Researcher: How can a nanobody grip a surface where charged side chains and exposed backbone, both comfortable in water, lie among greasy patches? The target is Thiamine-binding protein domain-containing protein, and numbering is sequential along each chain.

Target: MNHKHIINMGIQIVPKSKNLDSYHLVDKAIEVIQKSGVKYVVTPFETVMEGEQKELMEIAQKAQEAVLNAGADEVLVYYRMQIRKTKDVWIMDKIEKYTP

Starting nanobody: QVQLQESGGGLVQAGGSLRLSCTTSGFTISTSTLSWFRQAPGEEREFVGEIGAGDRYTRYADSVKGRFTISRDNAKNTFYLQMNSLKTEDTAVYYCARWRNGVNSPSALAYYDPWGQGTQVTVSS

Computed backbone of the complex, before any changes:
């Protein structure tokens, strides 16, 4: 199943490691997202990506694998998605709606 | 140094067409999300449309949908706004801008860096 409209997808990766700094491990996930070229914002809790669902899922999977490959013993991964059946979802619509 | 420069503005009669160009330097446009904005005198800067990195999508404001088309030419480091069926309400200074990933701001315009200096489009009846 692959929805063609633009979605917003939040990803939060919480690495666990006895020996490595969590911020360093999370940076590996952000590198994957940055190199993908997708539109995104970084919030205090998650990175929100914007694009086609199939591609965003592939990027998210690569990002979580990068954290494991960098040395995390375990990752907790949270996905959040906003999908509309017949319309695109845009980050800027959310920002402009709440901007004073 | 990252720069954007608009060109192609001018005076055109209502119903006519005009193509704006945004020439870029200092970054790879094929992997960037690029947008057009416009600002009429006394108004706030208004979103016109956007082309996603790798041509993932195009998006247009409702007021221009069906009349305006965004495209890019990666070999020329240039992206375009093709404006058809122009109306007097389209009169504005048009700006190109690049989405800046990783920003978190309550201000919508802070998400774009750099901006071009603008090109005037005047649509006469």
């Amino acid at each position: 199943m692959n929805h063609k409209h633009i979605i917003n997808m939040g990803i939060q990766i919480v690495p666990k490691s006895k020996n490595l700094d969590s911020y360093h491990l999370v940076d590996k996930a952000i590198e994957v997202i940055q190199k993908s070229g997708v539109k995104y914002v970084v919030t205090p809790f998650e990175t929100v990506m914007e694009g086609e669902q199939k591609e965003l899922m592939e990027i998210a999977q690569k990002a979580q694998e990068a954290v494991l490959n960098a040395g995390a013993d375990e990752v907790l991964v949270y996905y959040r998605m906003q999908i509309r059946k017949t319309k695109d979802v845009w980050i800027m619509d959310k920002i402009e709606k709440y901007t004073p | 140094q990252v720069q954007l420069q608009e060109s192609g503005g001018g005076l055109v009669q209502a119903g006519g067409s005009l193509r704006l160009s945004c020439t870029t330097s200092g970054f790879t446009i094929s992997t960037s999300t690029l947008s057009w904005f416009r600002q009429a005198p006394g108004e706030e800067r208004e979103f016109v449309g956007e082309i996603g990195a790798g041509d993932r999508y195009t998006r247009y404001a409702d007021s221009v949908k069906g009349r305006f088309t965004i495209s890019r030419d990666n070999a020329k480091n240039t992206f375009y706004l093709q404006m058809n069926s122009l109306k007097t309400e389209d009169t504005a200074v048009y700006y190109c801008a690049r989405w800046r990933n990783g920003v978190n701001s309550p201000s919508a315009l802070a998400y774009y860096d750099p901006w071009g200096q603008g090109t005037q489009v005047t649509v006469s009846s």

Modeller: It has to cover the greasy parts while giving partners to the polar groups it buries. All structures and binding outcomes here are computer predictions, not measurements.

Researcher: In CDR1, binder T33 grazes target K39. Might T to I at position 33 be expected to bind more poorly?

Modeller: No, it is predicted to bind better, and becomes the incumbent. I33 packs against K39, probably because its larger hydrocarbon side chain suits the lysine's nonpolar stem.

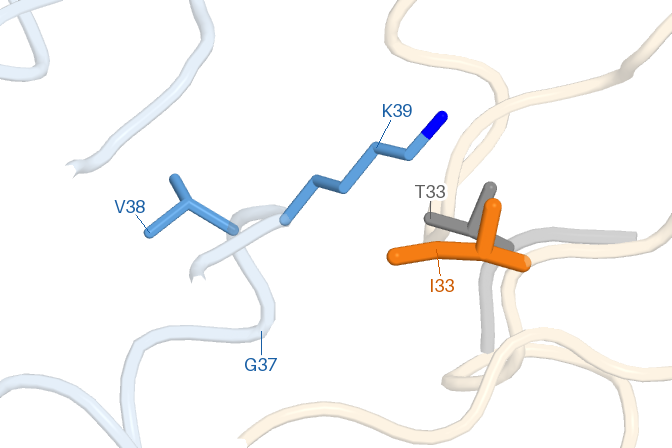
T to I at position 33 near target G37, V38 and K39, with the old side chain gray, the new orange and target residues blue. Throughout, dashed lines are the polar contacts of just the one model drawn; the description keeps to bonds found in a majority of the models.

Researcher: Binder G52, in CDR2, has no lasting target contact. What happens with G to A at position 52?

Modeller: Predicted binding stays level, so the incumbent stands. A52 makes no steady contact either. Elsewhere, gains and losses may cancel: binder Y57 gains a hydrogen bond to target E50, while binder G102 loses one to target Y40.

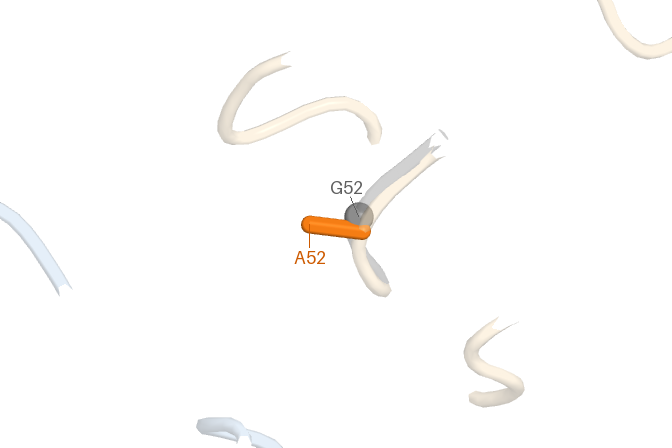
G to A at position 52, with no target residue close enough to draw.

Researcher: In CDR3, binder P106 brushes target I95 and T99, and binder Y112 brushes target M92. How does binding shift with P to E at position 106 plus Y to F at position 112?

Modeller: No real shift is predicted, and neither is kept. F112 settles against M92, but E106 only skims the target, and the G102 bond to target Y40 is lost.

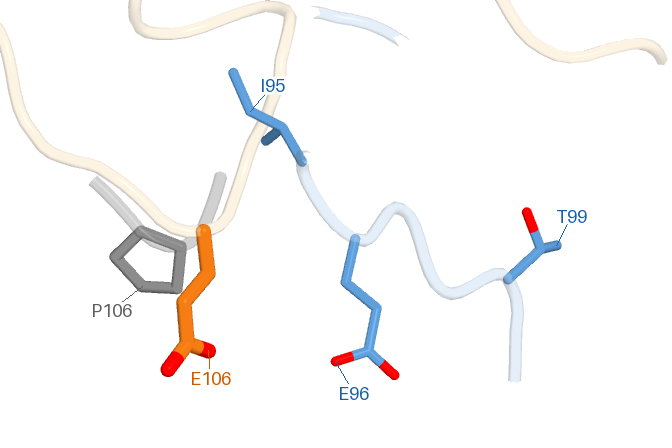
P to E at position 106, near target I95, E96 and T99.

Researcher: Binder A108, in CDR3, lightly touches target M92, I95, E96 and T99. Should we expect improvement from A to Y at position 108?

Modeller: No, expect no meaningful change; the incumbent stays. Y108 rests against M92, which apparently adds too little here.

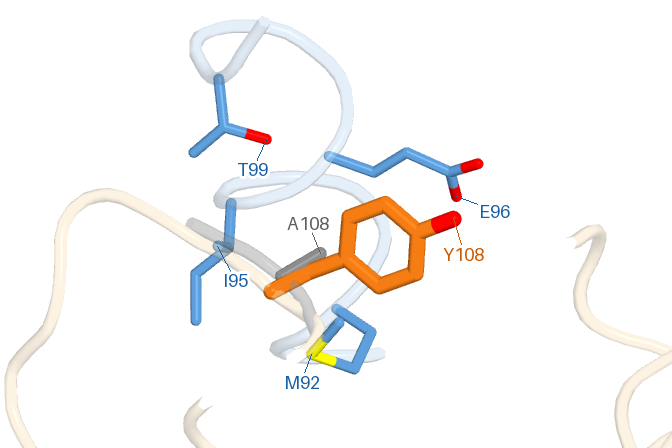
A to Y at position 108, near target M92, I95, E96 and T99.

Researcher: Binder W99, in CDR3, lies against target K39, V41 and M92, while G52 still has no steady partner. Does G to A at position 52 with W to Y at position 99 weaken or strengthen the grip?

Modeller: It strengthens the predicted grip, and both carry forward. Y99 keeps K39 and M92, gives up V41 and hydrogen-bonds to the target's Y40 backbone. Binder A53 meets target G37, and binder Y57 engages target E50. Since A52 alone is neutral, the smaller ring probably fits better, though the substitutions may cooperate.

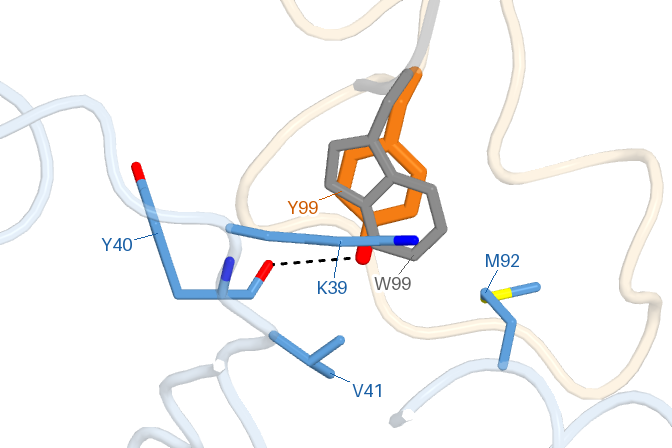
W to Y at position 99, near target K39, Y40, V41 and M92.

Researcher: Binder N101, in CDR3, hydrogen-bonds to the backbone of target V38 and Y40 and leans on K39 and Y40. Might N to K at position 101 bind more poorly?

Modeller: Yes, poorer binding is expected, so N101 stays. K101 still touches Y40 but loses both bonds, and neighbouring binder G102 loses its own to Y40. Lysine presumably cannot replace a short amide that both donates and accepts hydrogen bonds.

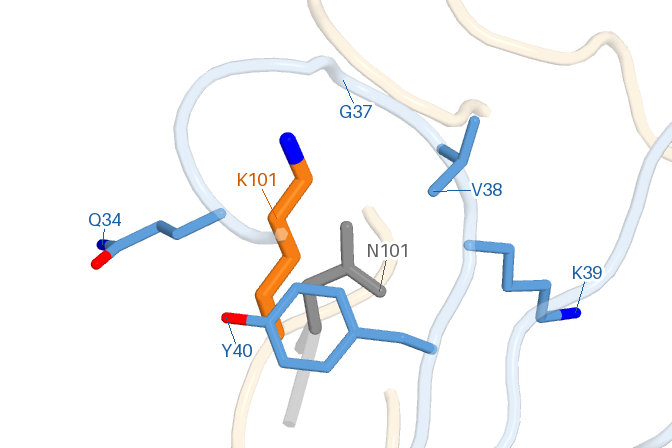
N to K at position 101, near target Q34, G37, V38, K39 and Y40.

Researcher: Binder Y57, in CDR2, contacts target I6, E50 and W90, hydrogen-bonding to that glutamate. Binder Y99 holds target K39, M92 and Y40. What happens with Y to Q at position 57 plus Y to D at position 99?

Modeller: Predicted binding deteriorates sharply, and both are rejected. No reliable bound arrangement emerges, so new contacts are unknown. Removing two rings plausibly costs much of the packing, but the blame cannot be divided.

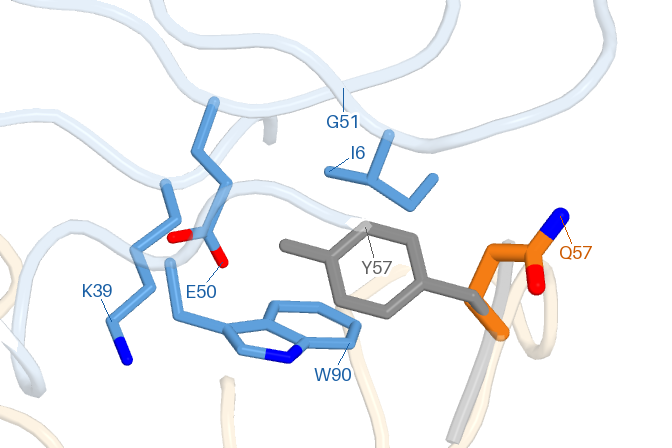
Y to Q at position 57, overlaid on the incumbent's pose near target I6, K39, E50, G51 and W90.

Researcher: Binder R59, in CDR2, lies on target W90 and forms salt bridges with D93 and E96, though near the like-charged K39. How does binding shift with R to L at position 59?

Modeller: The prediction shifts downward, and R59 stays. L59 contacts target I6, D88 and W90, while binder Y57 loses W90. The new packing probably cannot repay the missing salt bridges.

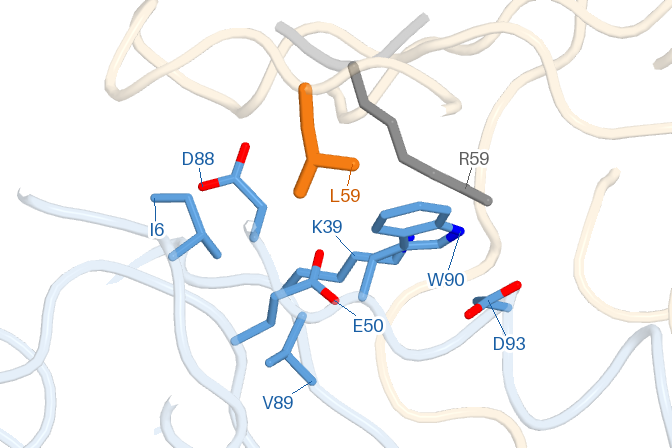
R to L at position 59, near target residues including I6, D88, W90 and D93.

Researcher: Binder A108 now rests on target E96. Should we expect A to Y at position 108 to improve this incumbent?

Modeller: Yes, improvement is expected, and this variant takes over. Y108 spans target M92, I95 and E96, although binder R59 loses its bridge to E96. The same substitution is neutral before positions 52 and 99 change, so those changes may position the loop to let the ring cover more surface.

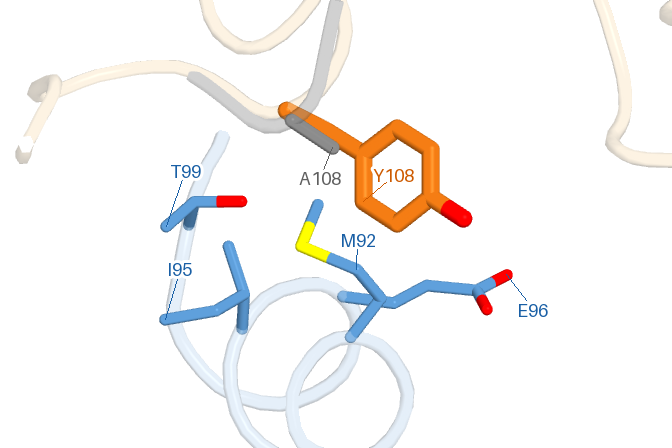
A to Y at position 108, near target M92, I95, E96 and T99.

Researcher: Binder Y99 still contacts target K39, M92 and the Y40 backbone. Does Y to Q at position 99 weaken or strengthen the grip?

Modeller: It weakens the modelled grip, so Y99 remains. Q99 touches K39 and M92 and trades the backbone bond for one to K39. A flexible amide probably fills this space less well than a ring.

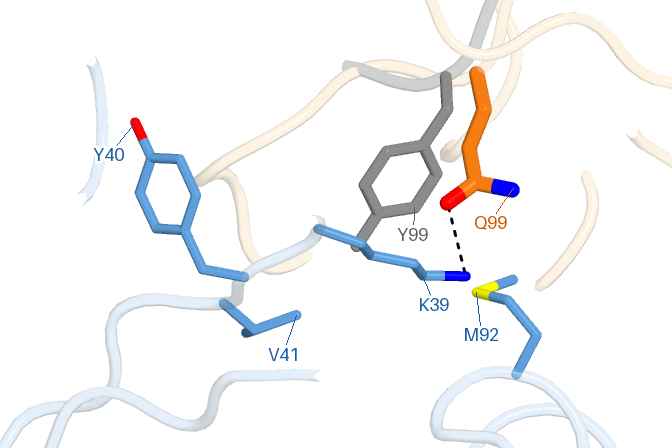
Y to Q at position 99, near target K39, Y40, V41 and M92.

Researcher: Binder Y57 touches target I6 and W90 and bonds to target E50; binder N101 bonds to target V38 and Y40. Might Y to F at position 57 with N to L at position 101 bind more poorly?

Modeller: Yes, far poorer binding is expected, and neither is kept. F57 packs against target I6, G51 and W90, and L101 against Y40, but their hydrogen bonds vanish. Binder R56 also loses target G37 and V38. Stranded polar groups are a likely cause, though neither substitution is isolated.

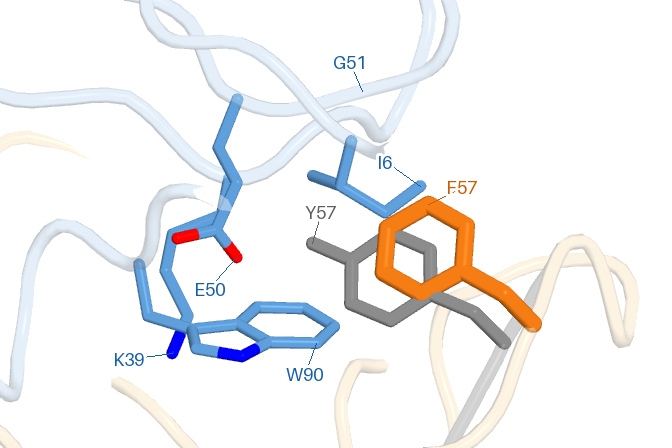
Y to F at position 57, near target I6, K39, E50, G51 and W90.

Researcher: Binder V103, in CDR3, just reaches target V41. What happens with V to Y at position 103?

Modeller: Binding is predicted to stay level, leaving the incumbent in place. Y103 also only grazes V41, so its extra bulk seems to go unused.

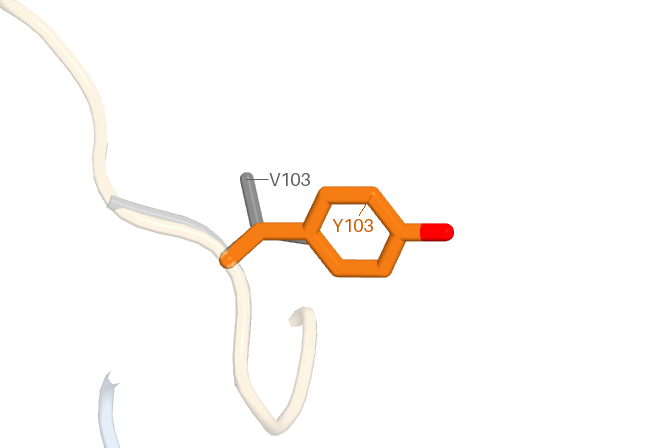
V to Y at position 103, with no target residue close enough to draw.

Researcher: Binder T58, in CDR2, skims target W90. How does binding shift, if at all, with T to D at position 58?

Modeller: Computed binding hardly shifts, and T58 stays. D58 likewise skims W90, and its charge apparently finds no partner.

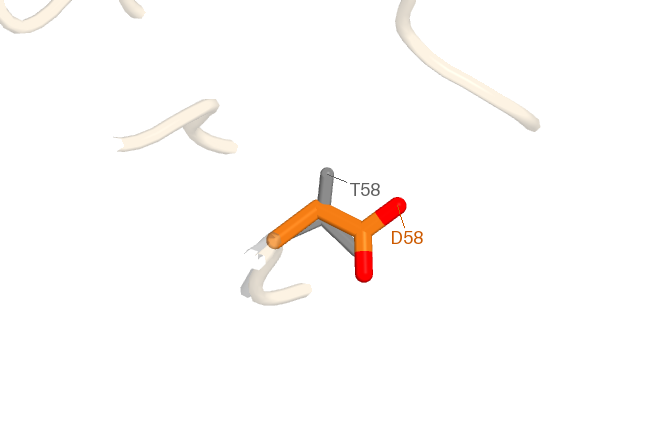
T to D at position 58, with no target residue near enough to show.

Researcher: Binder Y99 lies against target K39 and M92 and bonds to the Y40 backbone. Should we expect improvement from Y to F at position 99?

Modeller: No, expect no meaningful change; Y99 is retained. F99 keeps the packing without the hydrogen bond, and binder G102 loses its bond to target V42. Set beside the glutamine variant, this suggests the ring matters more than the hydroxyl.

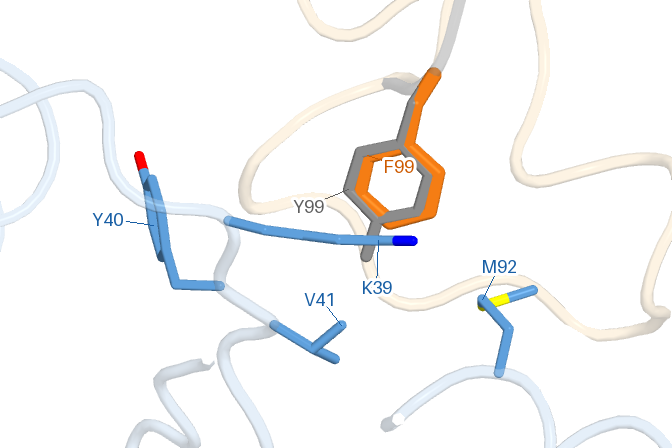
Y to F at position 99, near target K39, Y40, V41 and M92.

Researcher: Binder R59 lies on target W90 and pairs with D93, while binder P106 brushes target T99 and P100. Does R to N at position 59 with P to L at position 106 weaken or strengthen the grip?

Modeller: It weakens the predicted grip, so both are dropped. N59 touches and hydrogen-bonds to W90, and L106 grazes target I95 and Y98. The salt bridge and both backbone bonds from binder G102 disappear, which may explain the decline without singling out either substitution.

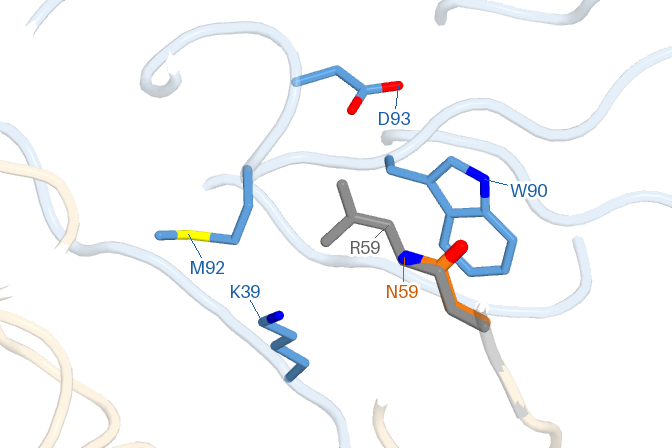
R to N at position 59, near target K39, W90, M92 and D93.

Researcher: Binder P106 and S107 both lightly touch target T99, and the proline also reaches P100. Might P to N at position 106 with S to N at position 107 bind more poorly?

Modeller: Yes, poorer binding is expected, and the incumbent holds. Binder N106 and Y108 gain backbone hydrogen bonds to T99, while N107 stays marginal. However, binder R56 and G102 lose bonds to target G37 and Y40, respectively. The pair may shift the binder away from that stretch of backbone.

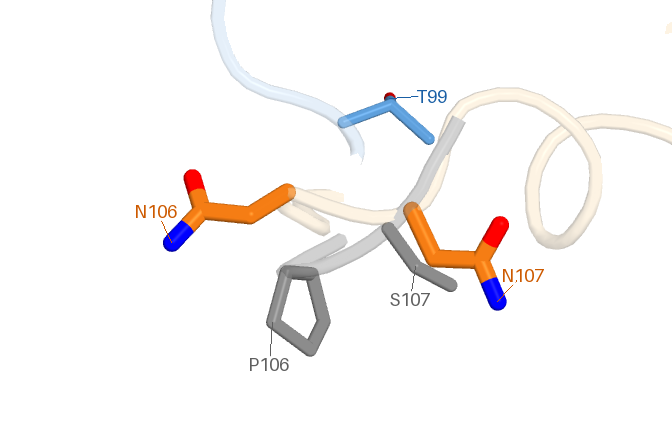
P to N at position 106 and S to N at position 107, near target T99.

Researcher: Which design is best overall?

Modeller: The incumbent carrying I33, A52, Y99 and Y108 is predicted to bind far better than the start, with a confidently modelled interface.

Its sequence: QVQLQESGGGLVQAGGSLRLSCTTSGFTISTSILSWFRQAPGEEREFVGEIAAGDRYTRYADSVKGRFTISRDNAKNTFYLQMNSLKTEDTAVYYCARYRNGVNSPSYLAYYDPWGQGTQVTVSS

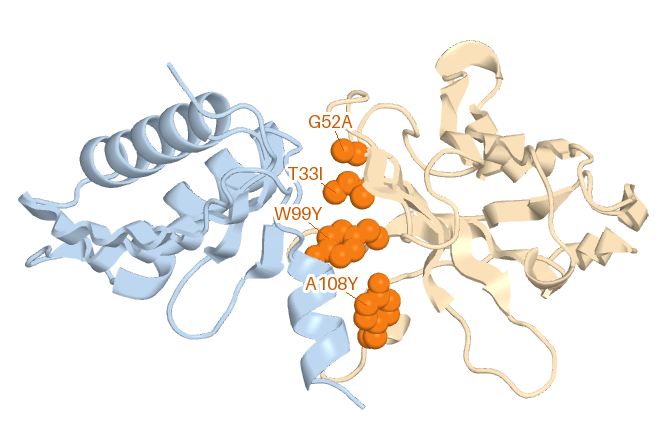
The whole final complex, target pale blue and binder pale orange, with side chains that differ from the start as orange spheres.

Researcher: What does this target want from a binder?

Modeller: The predictions favor hydrophobic packing from binder position 33 onto target K39, a six-membered aromatic ring at 99 against target K39 and M92, and, once A52 and Y99 are present, tyrosine at 108 across target M92, I95 and E96.

They also favor keeping the binder's polar anchors: R56, N101 and G102 along the target backbone from S36 to V42, Y57 bonded to target E50, and R59 paired with target D93. Substitutions at lightly touching positions 58 and 103 bring no predicted gain. Avoid nonaromatic polar side chains at 99, and avoid trading backbone hydrogen bonds or salt bridges for greasy contact.